# A Seminar Walk Across One Face of a Bacterial Acetyltransferase

The feature that stands out on this surface is a tryptophan: a broad, flat aromatic side chain on a helix, exposed enough for an antibody to lean on. The target was a bacterial GCN5-related N-acetyltransferase, and the binder was an antibody Fv, with heavy-chain residues marked H: and light-chain residues L:. All structures and binding effects described here were computed; nothing was measured at the bench.

Target sequence: MIHIRPADKRDAPTVFPWRNSENVRKSSLSSQKINWEAHNAWFNASLLSQEKRLFMIESQNMAVGCLRFDFLENDAVEISIYLDPLQCGKGYGKEGLLQGIAWLSNAGFNFKKIIAKILPENVISKALFQSVGFNPKYEVFELELT

Starting binder sequence, heavy then light chain: VH: QVQLQESGAEVMKPGASVKISCKATGYISTNGIFEWVKQRPGHGLEWIGEILPSRNYIYYNEKFKGKATFTADTSSNTAYMQLSSLTSEDSAVYYCARKVKRNFYWGQGTTLTVSS VL: DIELTQSPATLSVTPGDSVSLSCRASQSVRKNLHWYQQKSHESPRLLIKYASELESGIPSRFSGSGSGTDFTLSINSVETEDFGMYFCQQVLGRPITFGGGTKLEIK

In silico complex, binder last:
Amino acid sequence: MIHIRPADKRDAPTVFPWRNSENVRKSSLSSQKINWEAHNAWFNASLLSQEKRLFMIESQNMAVGCLRFDFLENDAVEISIYLDPLQCGKGYGKEGLLQGIAWLSNAGFNFKKIIAKILPENVISKALFQSVGFNPKYEVFELELT
Amino acid sequence: QVQLQESGAEVMKPGASVKISCKATGYISTNGIFEWVKQRPGHGLEWIGEILPSRNYIYYNEKFKGKATFTADTSSNTAYMQLSSLTSEDSAVYYCARKVKRNFYWGQGTTLTVSS
Amino acid sequence: DIELTQSPATLSVTPGDSVSLSCRASQSVRKNLHWYQQKSHESPRLLIKYASELESGIPSRFSGSGSGTDFTLSINSVETEDFGMYFCQQVLGRPITFGGGTKLEIK
Repeated sequence: MIHIRPADKRDAPTVFPWRNSENVRKSSLSSQKINWEAHNAWFNASLLSQEKRLFMIESQNMAVGCLRFDFLENDAVEISIYLDPLQCGKGYGKEGLLQGIAWLSNAGFNFKKIIAKILPENVISKALFQSVGFNPKYEVFELELT
Repeated sequence: QVQLQESGAEVMKPGASVKISCKATGYISTNGIFEWVKQRPGHGLEWIGEILPSRNYIYYNEKFKGKATFTADTSSNTAYMQLSSLTSEDSAVYYCARKVKRNFYWGQGTTLTVSS
Repeated sequence: DIELTQSPATLSVTPGDSVSLSCRASQSVRKNLHWYQQKSHESPRLLIKYASELESGIPSRFSGSGSGTDFTLSINSVETEDFGMYFCQQVLGRPITFGGGTKLEIK
């Protein structure tokens, strides 16, 4: 059984290798590696932001992942999930998302939808988010100039 | 129809602890969040924090960390708030509230008086 | 913490008057703002949720407007039952915070 709790400053080192893992970087819109100073600054700024929420996903008091909510314009909330690569395939992603969505839906925020931004090649994340009720909406095609 | 029933008024001595209960009846959702709010005359309303019992989620207002402790009994749909090391500053009306999606409910309030 | 500043502190009116109460947030809460009425020795009563949505069972003379940092509760043709305290509450940030209140009293 897993649960979620708000993240705190002591979680930054735990989340760093997960966020910097190849799987997570490939699933993000920015694939660049992040140095520790940038991650720690981002993590601490996120803890202080009123437009972001960070949660740790825990199993038996061991951290297995991190959830991030970003409150966006047009009454949308973006959800992101980072799992410990060594803890994949155990259902923690699905249960973490379900618990995060339950919290978000009952926390009293004004929003109309939850979105996830998933790269087209990330079939694992697509399956995960579809398993909790997300539906694909559109694709973004880019033409790089330079 | 959801109703929140808080425990009755308490008179306590400084240094003691008290536990206030809030029982939800009616439509019962396991995903509802309980909140606690303090109101003193002349000091307005202060949010103490929130608990989602079904997900082991608790968030305390930093001002009340160490003062307030939240627990819950999901089988009876009851939330509890314990206040420790009571002082006269803790004399107030304490409300519980509940959030379920876009619905909000308030208890009747529990008056706490701390005097020697 | 997101501070909510309500003005005026006290508003003295005659039944039948129309009034507006102001709530200003120290930073944007988008539409995550609620208005409550509280009468003496009673729990808060939700009037308006999410800046402008009238709560079920609340008379239509109450309305809310605003987004971001500036919010208004309007009461069209105040009735004798409307006197009491009015609080705004923001629910985007944590801790959740309340305004200091506006007392609506009979002139």

Numbering runs sequentially along each chain. The tryptophan is target Trp103. Around it lay helix residues Gln99, Ala102 and Asn106, the loop from Ala107 to Asn110, and strand residues including Ile4, Pro6, Phe55 and Phe71. Acidic Glu51 and Glu73 sat toward the light chain, near basic Arg53. Each trial made one edit to the best design so far, the baseline.

## L:L92F

The first trial put phenylalanine at L:92, in CDR-L3, and predicted affinity rose. The old leucine touched target Phe71 and Phe109. The new ring kept Phe71, left Phe109, and reached Gln50 and Glu51, while the residue's backbone hydrogen bond to Arg53 held. The larger side chain's extra reach probably helped. L:L92F joined the baseline.

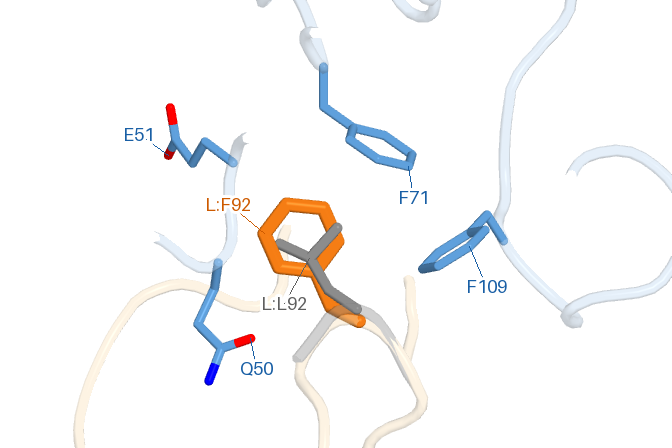
Close-up of L:L92F with target Gln50, Glu51, Phe71 and Phe109; the old side chain is gray, the new one orange and the target's residues blue. Dashes in these pictures mark polar contacts in a single prediction; a bond that most other predictions lack is treated as absent in the text.

## H:N31H

Next came histidine for asparagine at H:31, in CDR-H1. Predicted binding was essentially unchanged, so the baseline stayed put. In both versions the residue's backbone hydrogen-bonded to target Asn106. Because that bond does not use the side chain, the swap may simply have mattered little.

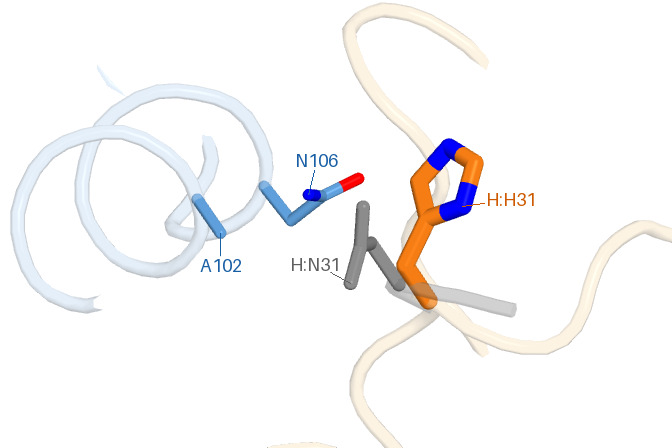
Close-up of H:N31H with target Ala102 and Asn106.

## L:Y50S

Serine replaced tyrosine at L:50, in CDR-L2, and predicted binding was weaker; the edit was dropped. The tyrosine side chain had hydrogen-bonded to the backbone of target Gly108 and lain against Gly108 and Asn110. Serine kept only the Asn110 contact. Contacts from H:Lys99 to Ala107 and from H:Arg102 to Asn110 vanished too. Serine was likely too small to replace the tyrosine's contacts with this loop.

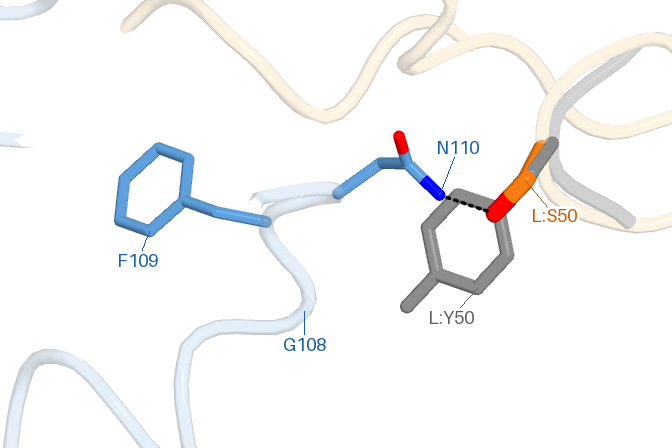
Close-up of L:Y50S with target Gly108, Phe109 and Asn110.

## H:N31V

Back at H:31, valine was tried, and predicted affinity held level. The baseline kept its asparagine. This is puzzling, because valine made only marginal contact with target Ala102 and Asn106, and the backbone hydrogen bond to Asn106 was gone. Elsewhere, H:Arg55 lost a salt bridge to Glu95, H:Tyr57 a hydrogen bond to Trp103, and L:Arg30 its salt bridge to Glu73. The contacts do not explain why so much loss cost nothing in the prediction.

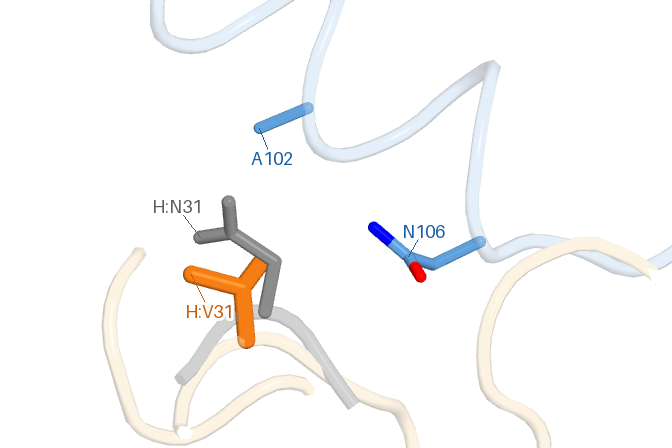
Close-up of H:N31V with target Ala102 and Asn106.

## H:I33F

With phenylalanine in place of isoleucine at H:33, in CDR-H1, the model predicted stronger binding. Isoleucine had touched target Asn106 and Ala107; phenylalanine kept both and added Trp103. The gain came despite the loss of H:Arg55's contacts with Glu95 and Ala102 and H:Tyr57's hydrogen bond to Trp103. A larger aromatic side chain beside the tryptophan is the likely reason. H:I33F entered the baseline.

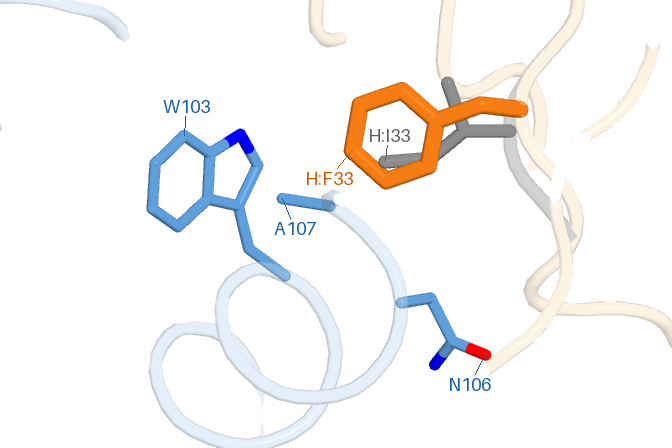
Close-up of H:I33F with target Trp103, Asn106 and Ala107.

## H:L52F

The same kind of side chain was then tried at H:52, in CDR-H2, replacing leucine. Here predicted binding stayed about where it was, and leucine remained. Leucine already rested on target Trp103; phenylalanine did the same and also touched Asn106. The contacts do not show why this addition brought no predicted gain.

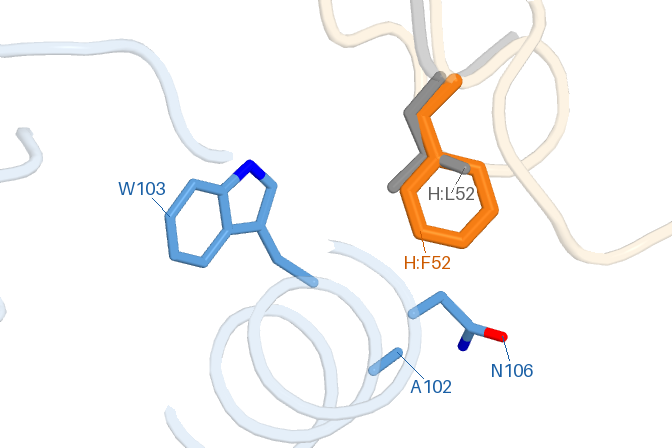
Close-up of H:L52F with target Ala102, Trp103 and Asn106.

## H:R102Y

Tyrosine for arginine at H:102, in CDR-H3, lowered predicted affinity, so the baseline was unchanged. The arginine side chain had hydrogen-bonded to target Asn110. Tyrosine made no such bond and only grazed Phe109 and Phe111. Two neighboring hydrogen bonds also disappeared: H:Lys101's to Asn106 and L:Arg94's to the backbone of Ala107. Losing a polar partner for Asn110 probably contributed.

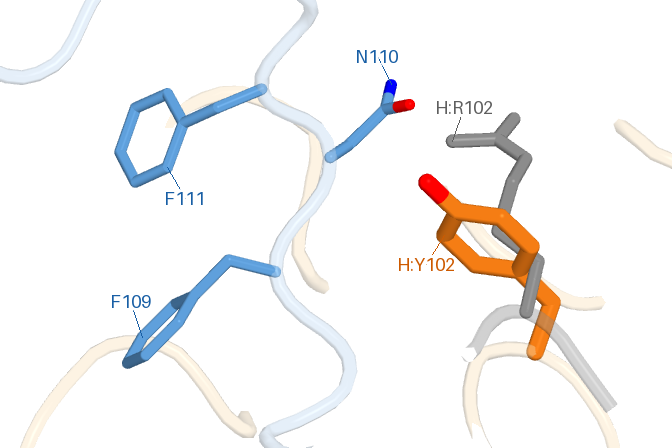
Close-up of H:R102Y with target Phe109, Asn110 and Phe111.

## H:Y57T

At H:57, in CDR-H2, tyrosine gave way to threonine, and predicted binding became much weaker. The edit was not kept. Tyrosine had spread across target Pro6, Phe55 and Trp103. Threonine held on to Trp103 and its side chain gained a hydrogen bond to the backbone of Ile4, while H:Tyr59 picked up a contact with Pro6. Those gains apparently could not make up for the lost aromatic surface.

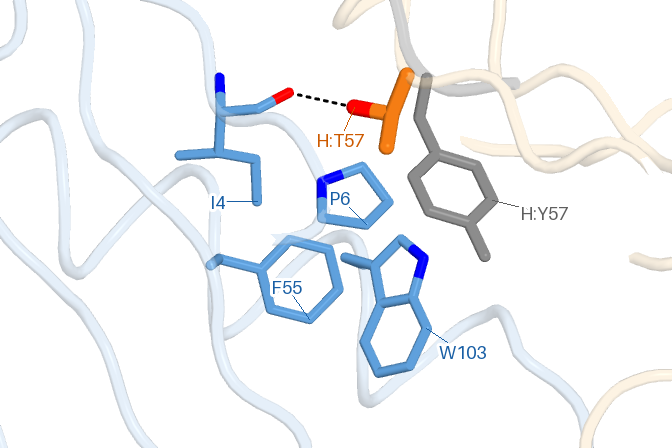
Close-up of H:Y57T with target Ile4, Pro6, Phe55 and Trp103.

## L:R30I

Isoleucine replaced arginine at L:30, in CDR-L1, and predicted affinity fell steeply; arginine stayed. The arginine had formed salt bridges with target Glu51 and Glu73, and its side chain had hydrogen-bonded to the backbone of Phe71 and Leu72. Isoleucine offered only slight contact with Leu72 and Glu73. L:Phe92 did gain Phe109. The likely reason is charge: a neutral, greasy side chain cannot pair with two acids.

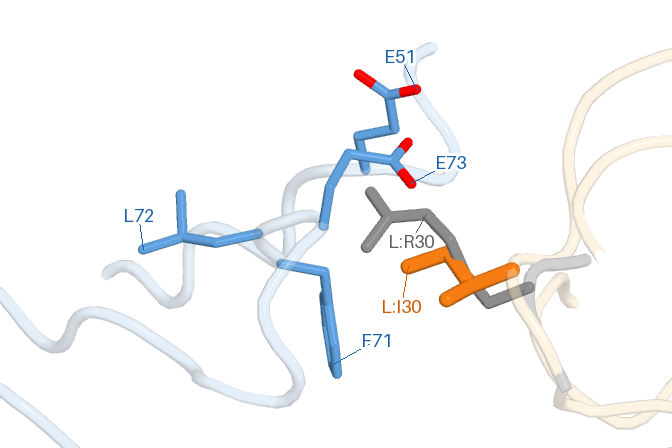
Close-up of L:R30I with target Glu51, Phe71, Leu72 and Glu73.

## H:R55I

The same swap, arginine to isoleucine, was made at H:55, in CDR-H2, and this time predicted binding was stronger. In the baseline the arginine touched only target Gln99, with no acidic partner. Isoleucine kept Gln99 and added Ile4, while L:Phe92 gained Phe109. Removing a positive charge that had nothing to pair with may have helped. H:R55I was carried forward.

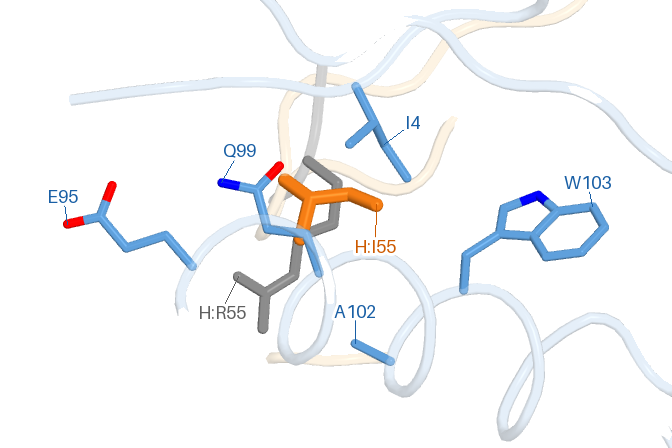
Close-up of H:R55I with target Ile4, Glu95, Gln99, Ala102 and Trp103.

## L:R94K

Lysine for arginine at L:94, in CDR-L3, left predicted affinity about level, and the baseline stood. Both residues used their backbone to hydrogen-bond to target Gln50, and both placed a positive charge near Arg53. What went missing was the arginine side chain's hydrogen bond to the backbone of Ala107. The retained charge and backbone bond may be why the change was so quiet.

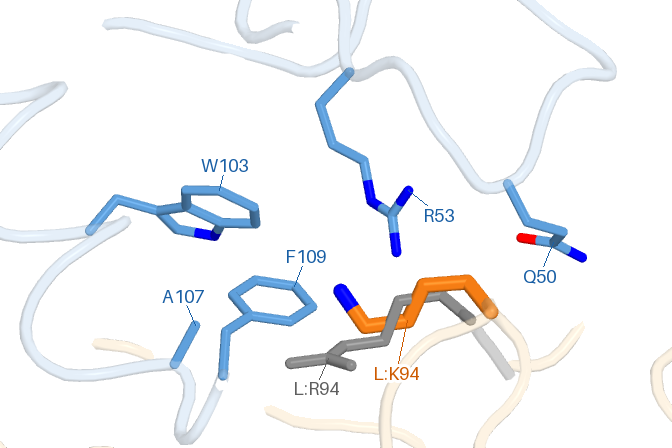
Close-up of L:R94K with target Gln50, Arg53, Trp103, Ala107 and Phe109.

## H:F104I

At H:104, in CDR-H3, isoleucine took the place of phenylalanine with no real shift in predicted binding, so phenylalanine stayed. Neither side chain had a lasting contact with the target, which fits the flat result. H:Lys99 did lose its contact with target Ala107, though its hydrogen bond to that residue's backbone was not among the losses.

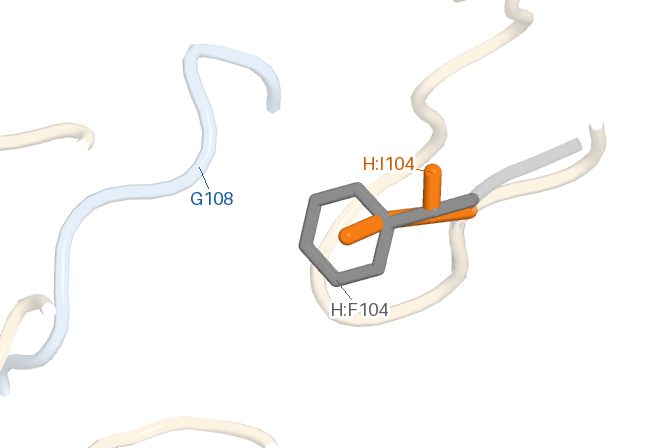
Close-up of H:F104I with target Gly108.

## H:K101G

Glycine replaced lysine at H:101, in CDR-H3, and predicted affinity barely moved; the baseline kept lysine. The hydrogen bond to target Asn106 came from the binder's backbone and survived the edit. L:Ile2 lost its touch on Gln50. The lysine side chain was probably contributing little of its own.

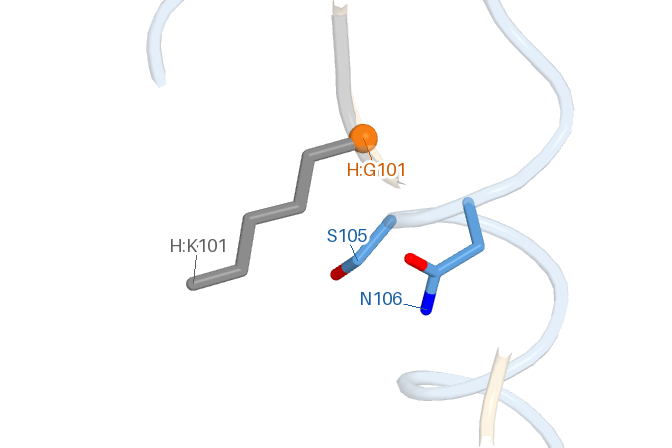
Close-up of H:K101G with target Ser105 and Asn106.

## L:F92M

The trials returned to L:92, where methionine replaced phenylalanine. Predicted binding was on a par with the baseline, which kept phenylalanine. Methionine still touched target Glu51 and Phe71 and kept the backbone hydrogen bond to Arg53, but gave up Gln50 and Phe109. Its long, apolar side chain may be a fair substitute for the ring here.

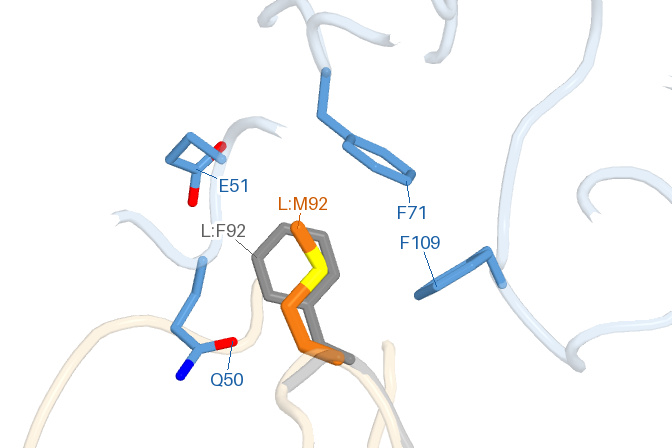
Close-up of L:F92M with target Gln50, Glu51, Phe71 and Phe109.

## H:I55Q

Glutamine was tried for isoleucine at H:55, and predicted affinity came out much the same, so isoleucine remained. Glutamine lost target Ile4 but kept Gln99, adding a side-chain hydrogen bond to its backbone. L:Arg30 gained contact with Glu73, while H:Asn31's bond to Asn106 and L:Phe92's contact with Phe109 were lost. Glutamine, like isoleucine, carries no charge, which may be what this spot tolerates.

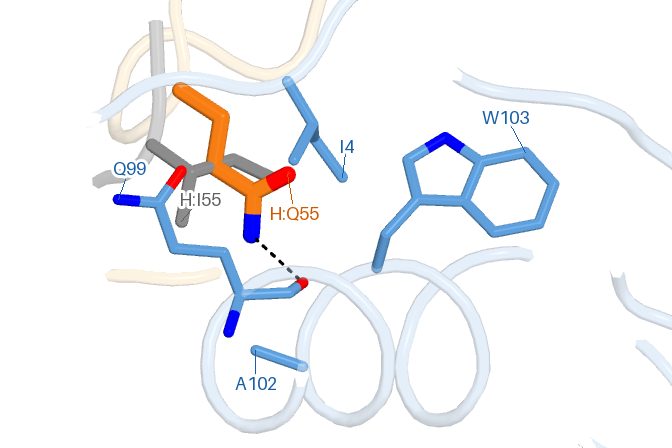
Close-up of H:I55Q with target Ile4, Gln99, Ala102 and Trp103.

## H:Y57N

Asparagine now stood in for tyrosine at H:57, and predicted binding was weaker; tyrosine stayed. Asparagine hydrogen-bonded to the backbone of target Ile4 and to Trp103, and still lay against Trp103. It lost Pro6 and Phe55, and L:Phe92 lost Phe109. As with threonine, new polar contacts seemingly did not repay the missing aromatic surface.

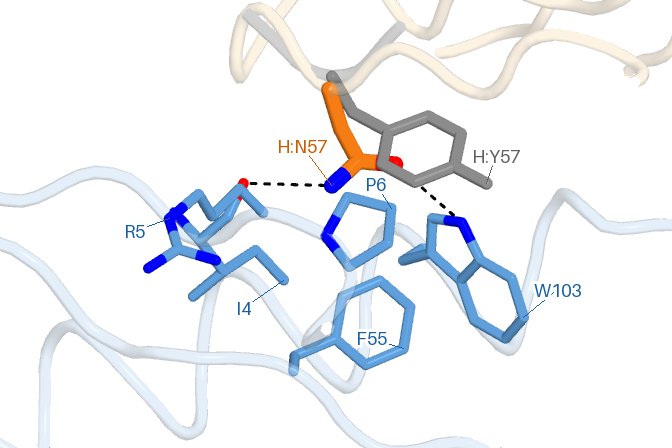
Close-up of H:Y57N with target Ile4, Arg5, Pro6, Phe55 and Trp103.

## The design at the end

The overall best was the baseline carrying L:L92F/H:I33F/H:R55I. Its predicted binding was far stronger than the starting design's, and its modelled interface was confident.

Final binder sequence, heavy then light chain: VH: QVQLQESGAEVMKPGASVKISCKATGYISTNGFFEWVKQRPGHGLEWIGEILPSINYIYYNEKFKGKATFTADTSSNTAYMQLSSLTSEDSAVYYCARKVKRNFYWGQGTTLTVSS VL: DIELTQSPATLSVTPGDSVSLSCRASQSVRKNLHWYQQKSHESPRLLIKYASELESGIPSRFSGSGSGTDFTLSINSVETEDFGMYFCQQVFGRPITFGGGTKLEIK

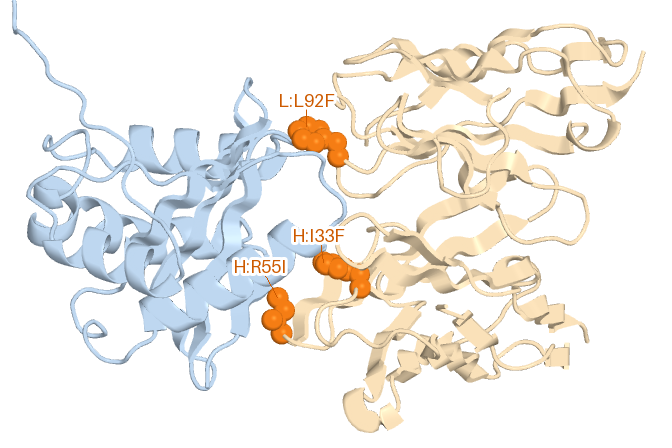
The whole final complex, with the target pale blue, the binder pale orange and the side chains that differ from the start shown as orange spheres.

## What this target wants from a binder

The predictions favor an aromatic grip around Trp103. H:57 wants tyrosine, which also covers Pro6 and Phe55; small polar replacements are best avoided, even when they form hydrogen bonds. H:33 favors phenylalanine over isoleucine, while H:52 accepts leucine or phenylalanine.

Toward Glu51 and Glu73, L:30 needs a positive charge, and isoleucine there was predicted to be very costly. Nearby, L:92 favors a large apolar side chain that reaches Glu51: phenylalanine or methionine. At the 107–110 loop, the predictions favor tyrosine at L:50 over serine and arginine at H:102 over tyrosine.

At H:55, uncharged isoleucine or glutamine looks suitable, and isoleucine was predicted to beat arginine. Other positions appear forgiving: H:31, H:101 and H:104 tolerated every edit tried, and L:94 accepted lysine for arginine. The broad lesson is to match each side chain to its neighbors: aromatic surface by the tryptophan, positive charge by the acids, and no charge left without a partner.